Biochemist: An arginine stands out on one helix of this site, offering both a positive charge and a long flank to pack against. The target is a NIPSNAP domain-containing protein from Thermobacillus, and the binder is a nanobody, numbered sequentially along its chain.

The target: MFICFAEYRIAEENRERYLELMARLRPSYPMVYLYEGTDQPGLFVEVWEAGTREEAERLRAMRLAPDSPWNPVNRLASGTVRMWMFHSV

The starting nanobody: QVQLQESGGGLVQAGGSLRLSCTASGRTTTLLAMGWFRQAPGKDREFVAAIILYNDRTDNAGSVKGRFTISRDNAKNTVYLQMNSLKPEDTAVYYCAAQYGLLLRSEELYKYWGQGTQVTVSS

Predicted starting complex, target first:
Amino acid sequence: MFICFAEYRIAEENRERYLELMARLRPSYPMVYLYEGTDQPGLFVEVWEAGTREEAERLRAMRLAPDSPWNPVNRLASGTVRMWMFHSV
Amino acid sequence: QVQLQESGGGLVQAGGSLRLSCTASGRTTTLLAMGWFRQAPGKDREFVAAIILYNDRTDNAGSVKGRFTISRDNAKNTVYLQMNSLKPEDTAVYYCAAQYGLLLRSEELYKYWGQGTQVTVSS
């Protein structure tokens, strides 16, 4: 099992817009799980589950593409959104 | 940034077969799904079949299940629609489409479209 992981902050004034955007995106991406820091309001984590390395690589490439449907998320986030791949041990 | 080109349409007698091809070019490794839609004269465009590009899982509309098979050749960035046991009601312009998501039947979520290829099934 593999995951793609992204972590970023959303300023409080953008929180509602961010959550509305995520609600519109997630039905097309059932492998995505979204978390907010329990003790760190405004810190968000995307976890993308993949069955294979090839799937994880394609999901990561899509999520970070210049024309990705996820680019509005990147514009709301502080700094540059990056994404790392991990595998189960 | 993705272009799609269909080929393989034509005239065929009922009961016959055709194979449609769709070749993708450009930034293709970011796509998650490709599929086929069709539009008969005077009718709305309808979903036919789609394939998930990283695991080859497919979805077929009920009207073509068991007759049409979608497949792909990853090395050639090409998706195929094998159409068997063709009927006059399969007559339509067939469009290849691609998207960045997994709601395979949702026409509005497909971002890239080919120009279409005519399939005509005669009695």
């Amino acid at each position: 099992m593999f995951i793609c992981f992204a972590e970023y902050r959303i300023a409080e004034e953008n929180r509602e817009r961010y959550l509305e955007l995520m609600a519109r995106l997630r039905p097309s991406y059932p492998m995505v799980y979204l978390y907010e820091g329990t003790d760190q309001p405004g810190l968000f984590v995307e976890v993308w589950e993949a069955g294979t390395r090839e799937e994880a690589e394609r999901l990561r490439a899509m999520r970070l593409a210049p024309d990705s449907p996820w680019n509005p998320v990147n514009r709301l986030a502080s700094g540059t959104v990056r994404m790392w791949m991990f595998h189960s041990v | 940034q993705v272009q799609l080109q269909e080929s393989g349409g034509g005239l065929v007698q009922a009961g016959g077969s055709l194979r449609l091809s769709c070749t993708a070019s450009g930034r293709t490794t970011t796509l998650l799904a490709m599929g086929w839609f069709r539009q008969a004269p005077g009718k709305d465009r309808e979903f036919v079949a789609a394939i998930i590009l990283y695991n080859d899982r497919t979805d077929n509309a009920g009207s073509v299940k068991g007759r049409f098979t979608i497949s792909r050749d990853n090395a050639k960035n090409t998706v195929y629609l094998q159409m068997n046991s063709l009927k006059p009601e399969d007559t339509a312009v067939y469009y290849c489409a691609a998207q960045y998501g997994l709601l395979l039947r949702s026409e509005e979520l497909y971002k890239y479209w080919g120009q279409g290829t005519q399939v005509t099934v005669s009695s």

How do they meet?

Structural biologist: That arginine is target Arg58. It hydrogen-bonds to the backbone of binder Thr28, Thr29 and Leu31 in CDR1, while binder Leu32 rests against it and target Tyr29, Leu59 and Met62. CDR3 reaches the target around Ser28 and Asp67. All structures and changes in binding here come from computation, not experiment.

Biochemist: What does Tyr100→Asn/Tyr112→Arg do in CDR3?

Structural biologist: Computed binding goes down sharply. Both tyrosines hydrogen-bond to target Asp67 in the starting design, and Tyr100 also lies against target Met62 and Pro69. The variant has no reliable pose. Losing that aromatic surface may be costly, but the substitutions cannot be separated.

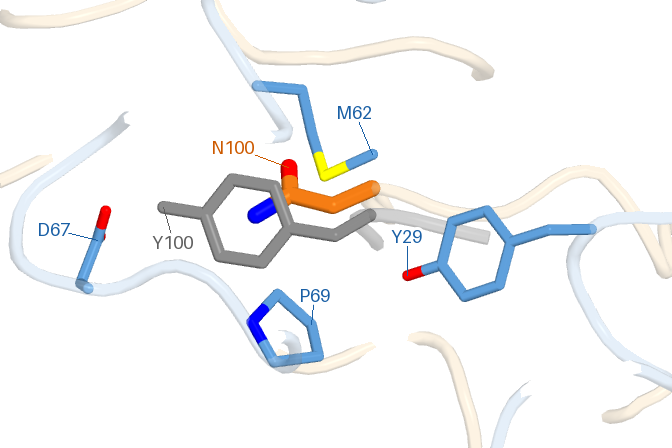
Binder Tyr100→Asn near target Tyr29, Met62, Asp67 and Pro69, with the old side chain gray, the new one orange and target residues blue. These views use one predicted model apiece and draw its polar contacts as dashes; a bond that most other predictions lack is treated as absent in the text.

Biochemist: And Tyr100→Phe/Leu103→Phe, in the same loop?

Structural biologist: It ranks lower. Phe100 keeps the packing but has no hydroxyl to offer target Asp67. Phe103 touches target Ser28 without reaching Pro27 as leucine does, and neighboring binder Leu102 loses its backbone hydrogen bond to that serine. Either substitution could be responsible.

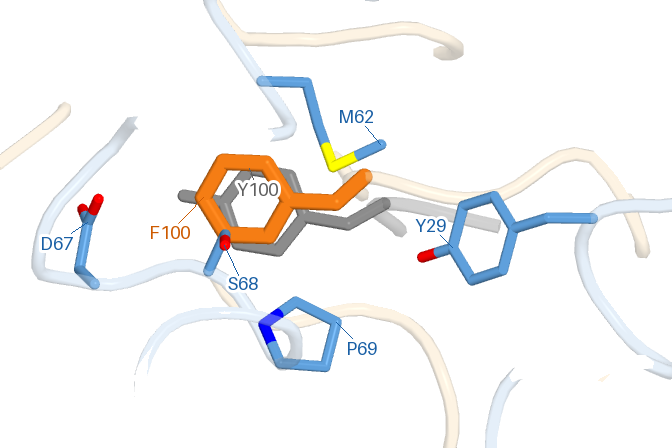
Binder Tyr100→Phe beside target Tyr29, Met62, Asp67, Ser68 and Pro69.

Biochemist: What about Thr28→Asn/Leu32→Phe in CDR1?

Structural biologist: The pair is predicted to be strongly deleterious, and the binder cannot be placed with confidence. Leu32 sits among four target side chains, where a rigid ring may not fit, although Asn28 could contribute too.

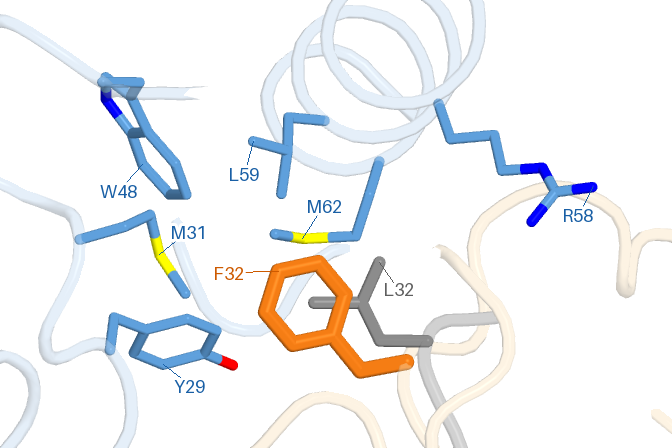
Binder Leu32→Phe among target Tyr29, Met31, Trp48, Arg58, Leu59 and Met62.

Biochemist: How does Thr28→Tyr fare alone?

Structural biologist: Computed binding goes up, and this becomes the running best. Tyr28 retains the backbone hydrogen bond to target Arg58 and adds no contact. Binder Leu32 actually stops packing on that arginine, and binder Tyr100 loses its hydrogen bond to target Asp67, so the contacts do not explain the gain.

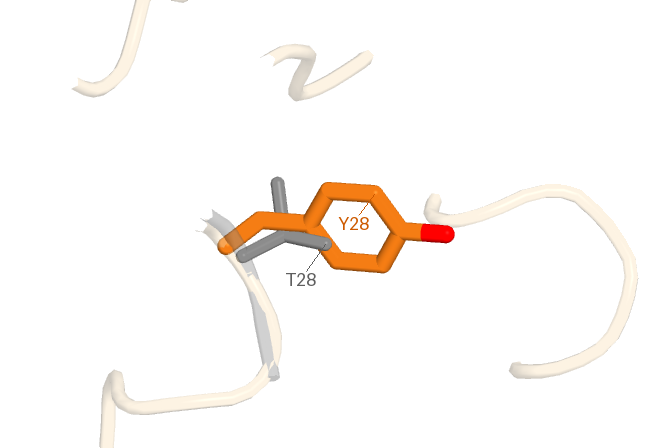
Binder Thr28→Tyr, with no target residue near enough to draw.

Biochemist: With Tyr28 in place, what comes of Tyr100→His/Tyr112→Arg?

Structural biologist: It ranks far lower, with no dependable pose. Histidine offers a smaller, more polar ring to the patch at target Met62 and Pro69. Arginine might seem a natural partner for target Asp67, yet both variants carrying Arg112 fall steeply. Since both also replace Tyr100, the cause stays open.

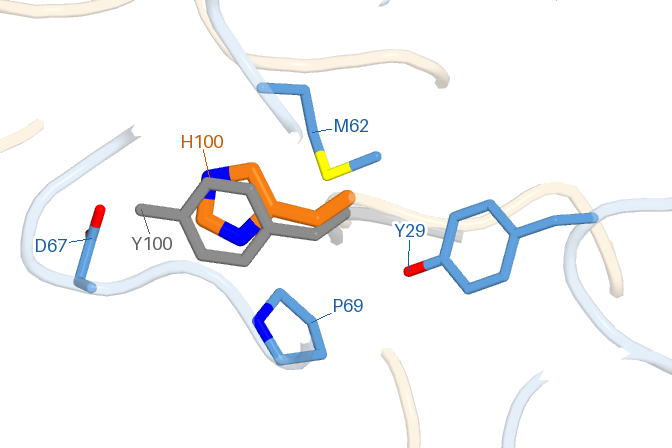
Binder Tyr100→His near target Tyr29, Met62, Asp67 and Pro69.

Biochemist: Over in CDR2, what does Tyr54→Trp give?

Structural biologist: A large drop in computed binding. The tyrosine packs on target Glu55; tryptophan does that too, hydrogen-bonds to it and reaches target Glu54. But binder Tyr28 loses its backbone bond to target Arg58. The larger ring perhaps gains local contacts by shifting CDR1.

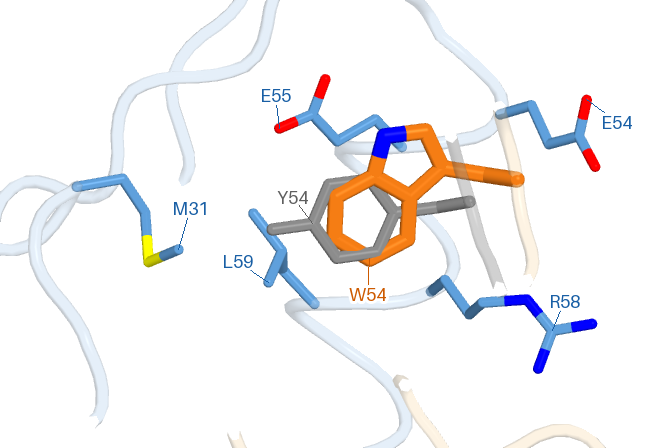
Binder Tyr54→Trp beside target Met31, Glu54, Glu55, Arg58 and Leu59.

Biochemist: And Tyr28→Asp, back in CDR1?

Structural biologist: That is predicted to be highly deleterious, leaving no trustworthy pose. An acid near target Arg58 sounds attractive, but this position bonds to it through the backbone. Aspartate may disturb the loop shape that presents that backbone.

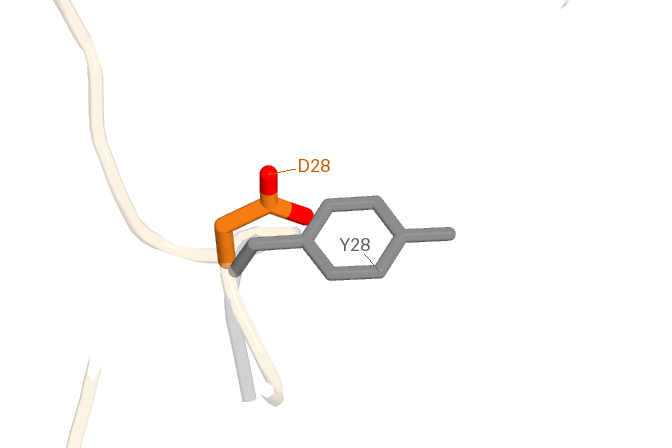
Binder Tyr28→Asp, with no target residue within drawing range.

Biochemist: What happens with Thr29→Trp/Thr30→Phe next door?

Structural biologist: Computed binding falls a long way. Trp29 keeps its backbone bond to target Arg58, but binder Tyr28 loses its own. Phe30 touches target Ala61 and Ala65 while giving up threonine's contact with Met62. Two large rings may keep CDR1 from settling against the helix.

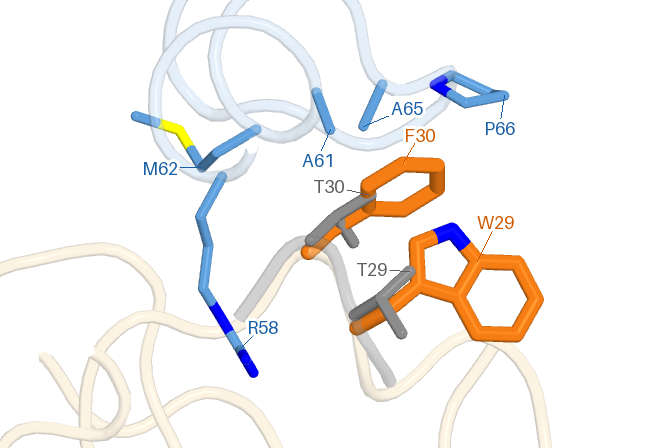
Binder Thr29→Trp/Thr30→Phe near target Arg58, Ala61, Met62, Ala65 and Pro66.

Biochemist: How about Leu53→Phe/Lys111→Arg, in CDR2 and CDR3?

Structural biologist: The variant ranks much lower, and its placement is uncertain. In the running best, Leu53 packs on target Arg58, while Lys111 only grazes target Asp67. Crowding beside the target's arginine is plausible, but unproven.

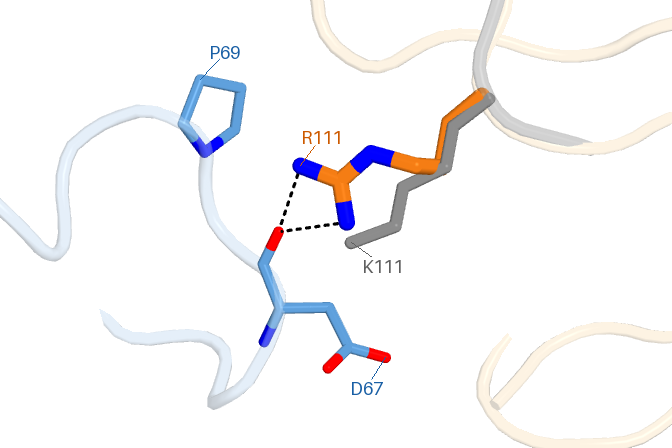
Binder Lys111→Arg near target Asp67 and Pro69.

Biochemist: And Ile52→Ala/Leu103→Arg, in those same two loops?

Structural biologist: Computed binding goes down. Neither residue at binder position 52 makes lasting target contact, and Arg103 packs on target Pro27 and Ser28 just as leucine does. Binder Arg72 moves near target Arg58, which may cause repulsion, but the contacts give no clear explanation.

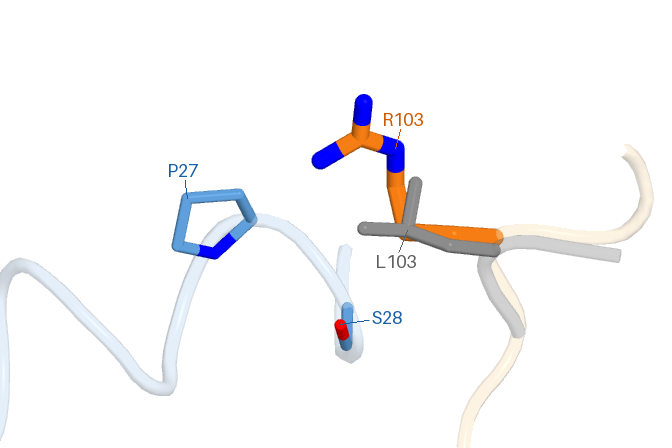
Binder Leu103→Arg beside target Pro27 and Ser28.

Biochemist: What does Leu31→Gln/Leu103→Trp do, across CDR1 and CDR3?

Structural biologist: It is predicted to be very deleterious. Gln31 preserves the backbone bond to target Arg58, and Trp103 hydrogen-bonds to target Ser28 but leaves Pro27. Binder Thr29 and Leu102 each lose a backbone bond. As with Phe103, a ring here may displace Leu102, though Gln31 could share the blame.

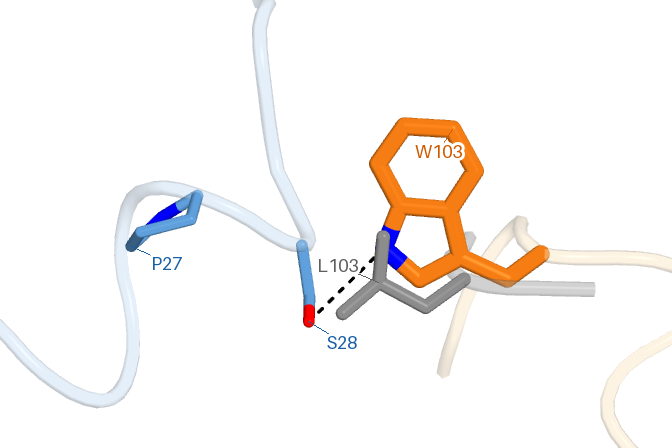
Binder Leu103→Trp beside target Pro27 and Ser28.

Biochemist: Where does Tyr54→Gly/Leu109→Glu, in CDR2 and CDR3, come out?

Structural biologist: It ranks higher and is the new running best. Gly54 trades packing on target Glu55 for a backbone hydrogen bond to target Thr52. Glu109 makes no persistent contact, where leucine brushes target Ser28. Binder Arg72 forms a salt bridge with target Glu54, despite also nearing Arg58, while binder Thr29 and Leu102 lose backbone bonds.

Removing the ring may let CDR2 approach more closely, which fits the tryptophan result. Still, Glu109 could contribute, and that salt bridge also appears in lower-ranking variants.

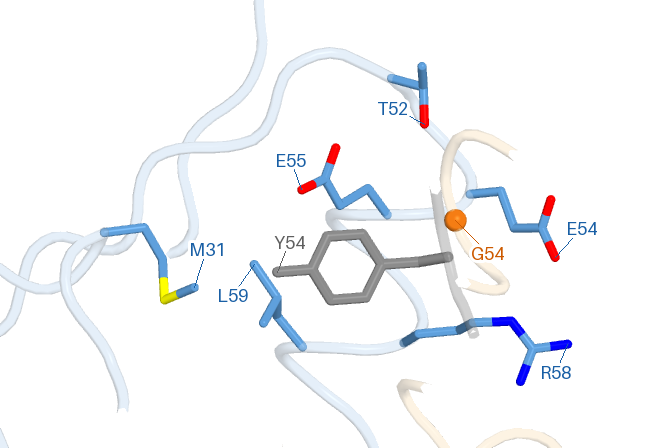
Binder Tyr54→Gly near target Met31, Thr52, Glu54, Glu55, Arg58 and Leu59.

Biochemist: Building on that, what about Gly101→Trp in CDR3?

Structural biologist: Computed binding goes down steeply. Glycine hardly meets target Tyr29, whereas tryptophan packs on it and on target Ser28 and Pro69. Binder Leu102, however, comes off target Met31. The loop may need glycine's small size or backbone freedom more than extra contact.

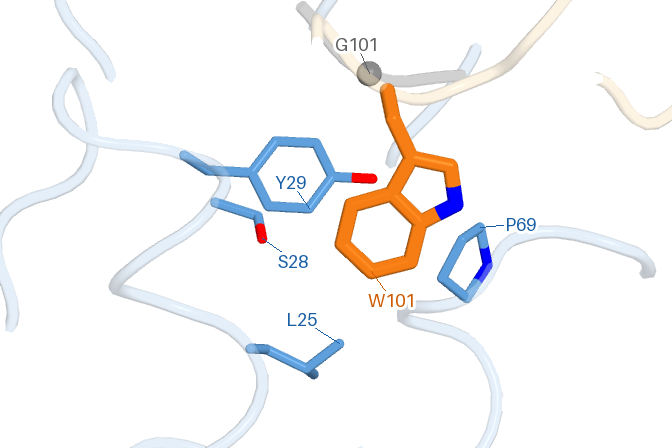
Binder Gly101→Trp among target Leu25, Ser28, Tyr29 and Pro69.

Biochemist: And Asn55→Arg/Lys111→His, in CDR2 and CDR3?

Structural biologist: This one ranks lower. Arg55 turns a glancing contact with target Glu55 into a salt bridge. His111 gives up lysine's packing on target Asp67 and just skims Pro69. Losing a positive charge beside that aspartate may outweigh the new bridge.

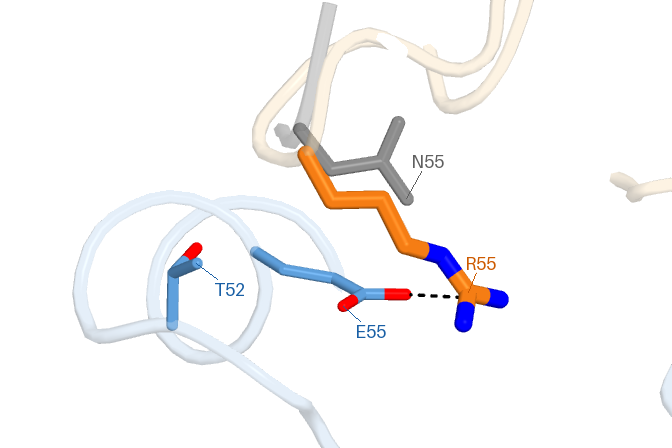
Binder Asn55→Arg near target Thr52 and Glu55.

Biochemist: What is the outcome of Thr29→Ile/Leu53→Gln, in CDR1 and CDR2?

Structural biologist: It is predicted to be severely deleterious, with no convincing pose. Thr29 by now only brushes target Arg58 and Ala61, while Leu53 packs on that arginine. Both replacements of Leu53 accompany large drops, suggesting leucine suits the arginine's flank, though neither comes alone.

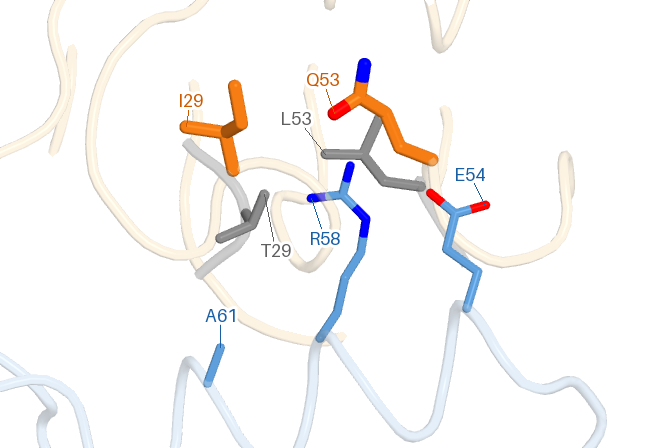
Binder Thr29→Ile/Leu53→Gln, laid onto the earlier design's pose, near target Glu54, Arg58 and Ala61.

Biochemist: And Thr29→Asp/Leu103→Asn, in CDR1 and CDR3?

Structural biologist: Computed binding goes up, making this the running best. Like their predecessors, Asp29 only grazes target Arg58 and Ala61, and Asn103 target Ser28. Binder Tyr28 now packs on that arginine and binder Gln1 gains a backbone bond to target Asp67, while binder Thr30 leaves target Ala65. Aspartate may complement the arginine's charge, but no salt bridge appears, and neither substitution can take sole credit.

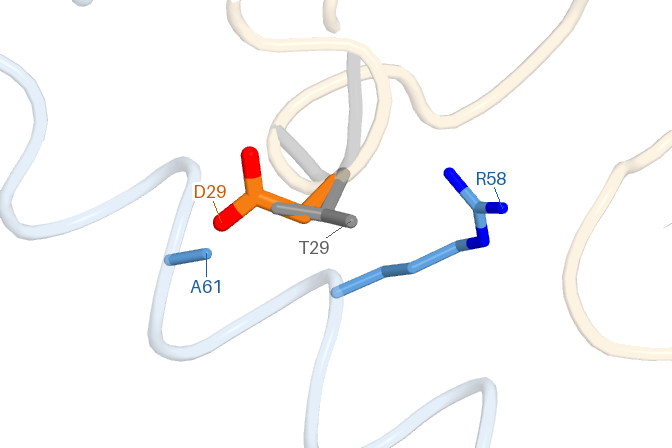
Binder Thr29→Asp near target Arg58 and Ala61.

Biochemist: Which design is best overall?

Structural biologist: That one, carrying Thr28→Tyr/Thr29→Asp/Tyr54→Gly/Leu103→Asn/Leu109→Glu. It ranks far higher than the start, and its interface is predicted with confidence.

Its sequence: QVQLQESGGGLVQAGGSLRLSCTASGRYDTLLAMGWFRQAPGKDREFVAAIILGNDRTDNAGSVKGRFTISRDNAKNTVYLQMNSLKPEDTAVYYCAAQYGLNLRSEEEYKYWGQGTQVTVSS

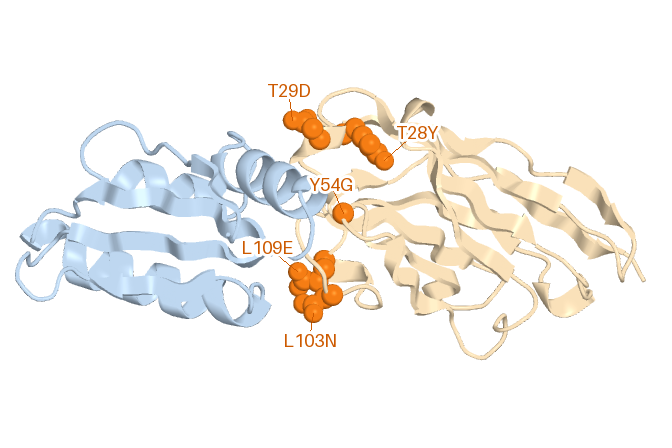
The whole final complex, with the target pale blue, the binder pale orange and side chains differing from the start as orange spheres.

Biochemist: So what does this target want from a binder?

Structural biologist: The predictions favor surrounding target Arg58 with backbone hydrogen bonds from binder positions 28 and 31 and packing from binder Tyr28, Leu32 and Leu53. Small binder Thr30 fits against target Ala61 and Met62. A second anchor is binder Tyr100, whose ring covers target Met62 and Pro69 and which joins binder Tyr112 and Lys111 at target Asp67. Binder Leu102 adds nonpolar contact with target Met31.

Around those anchors, the favored binder has glycine at 54 and 101, small polar residues at 29 and 103, and Arg72 facing target Glu54, although much of this evidence comes from paired substitutions. The predictions argue most directly against aspartate at binder position 28 and tryptophan at 54 or 101, and more tentatively against rings at 29, 30, 32, 53 or 103 and against replacing the two anchoring CDR3 tyrosines. Bulk that adds contacts while dislodging its neighbors is predicted to be a poor trade here.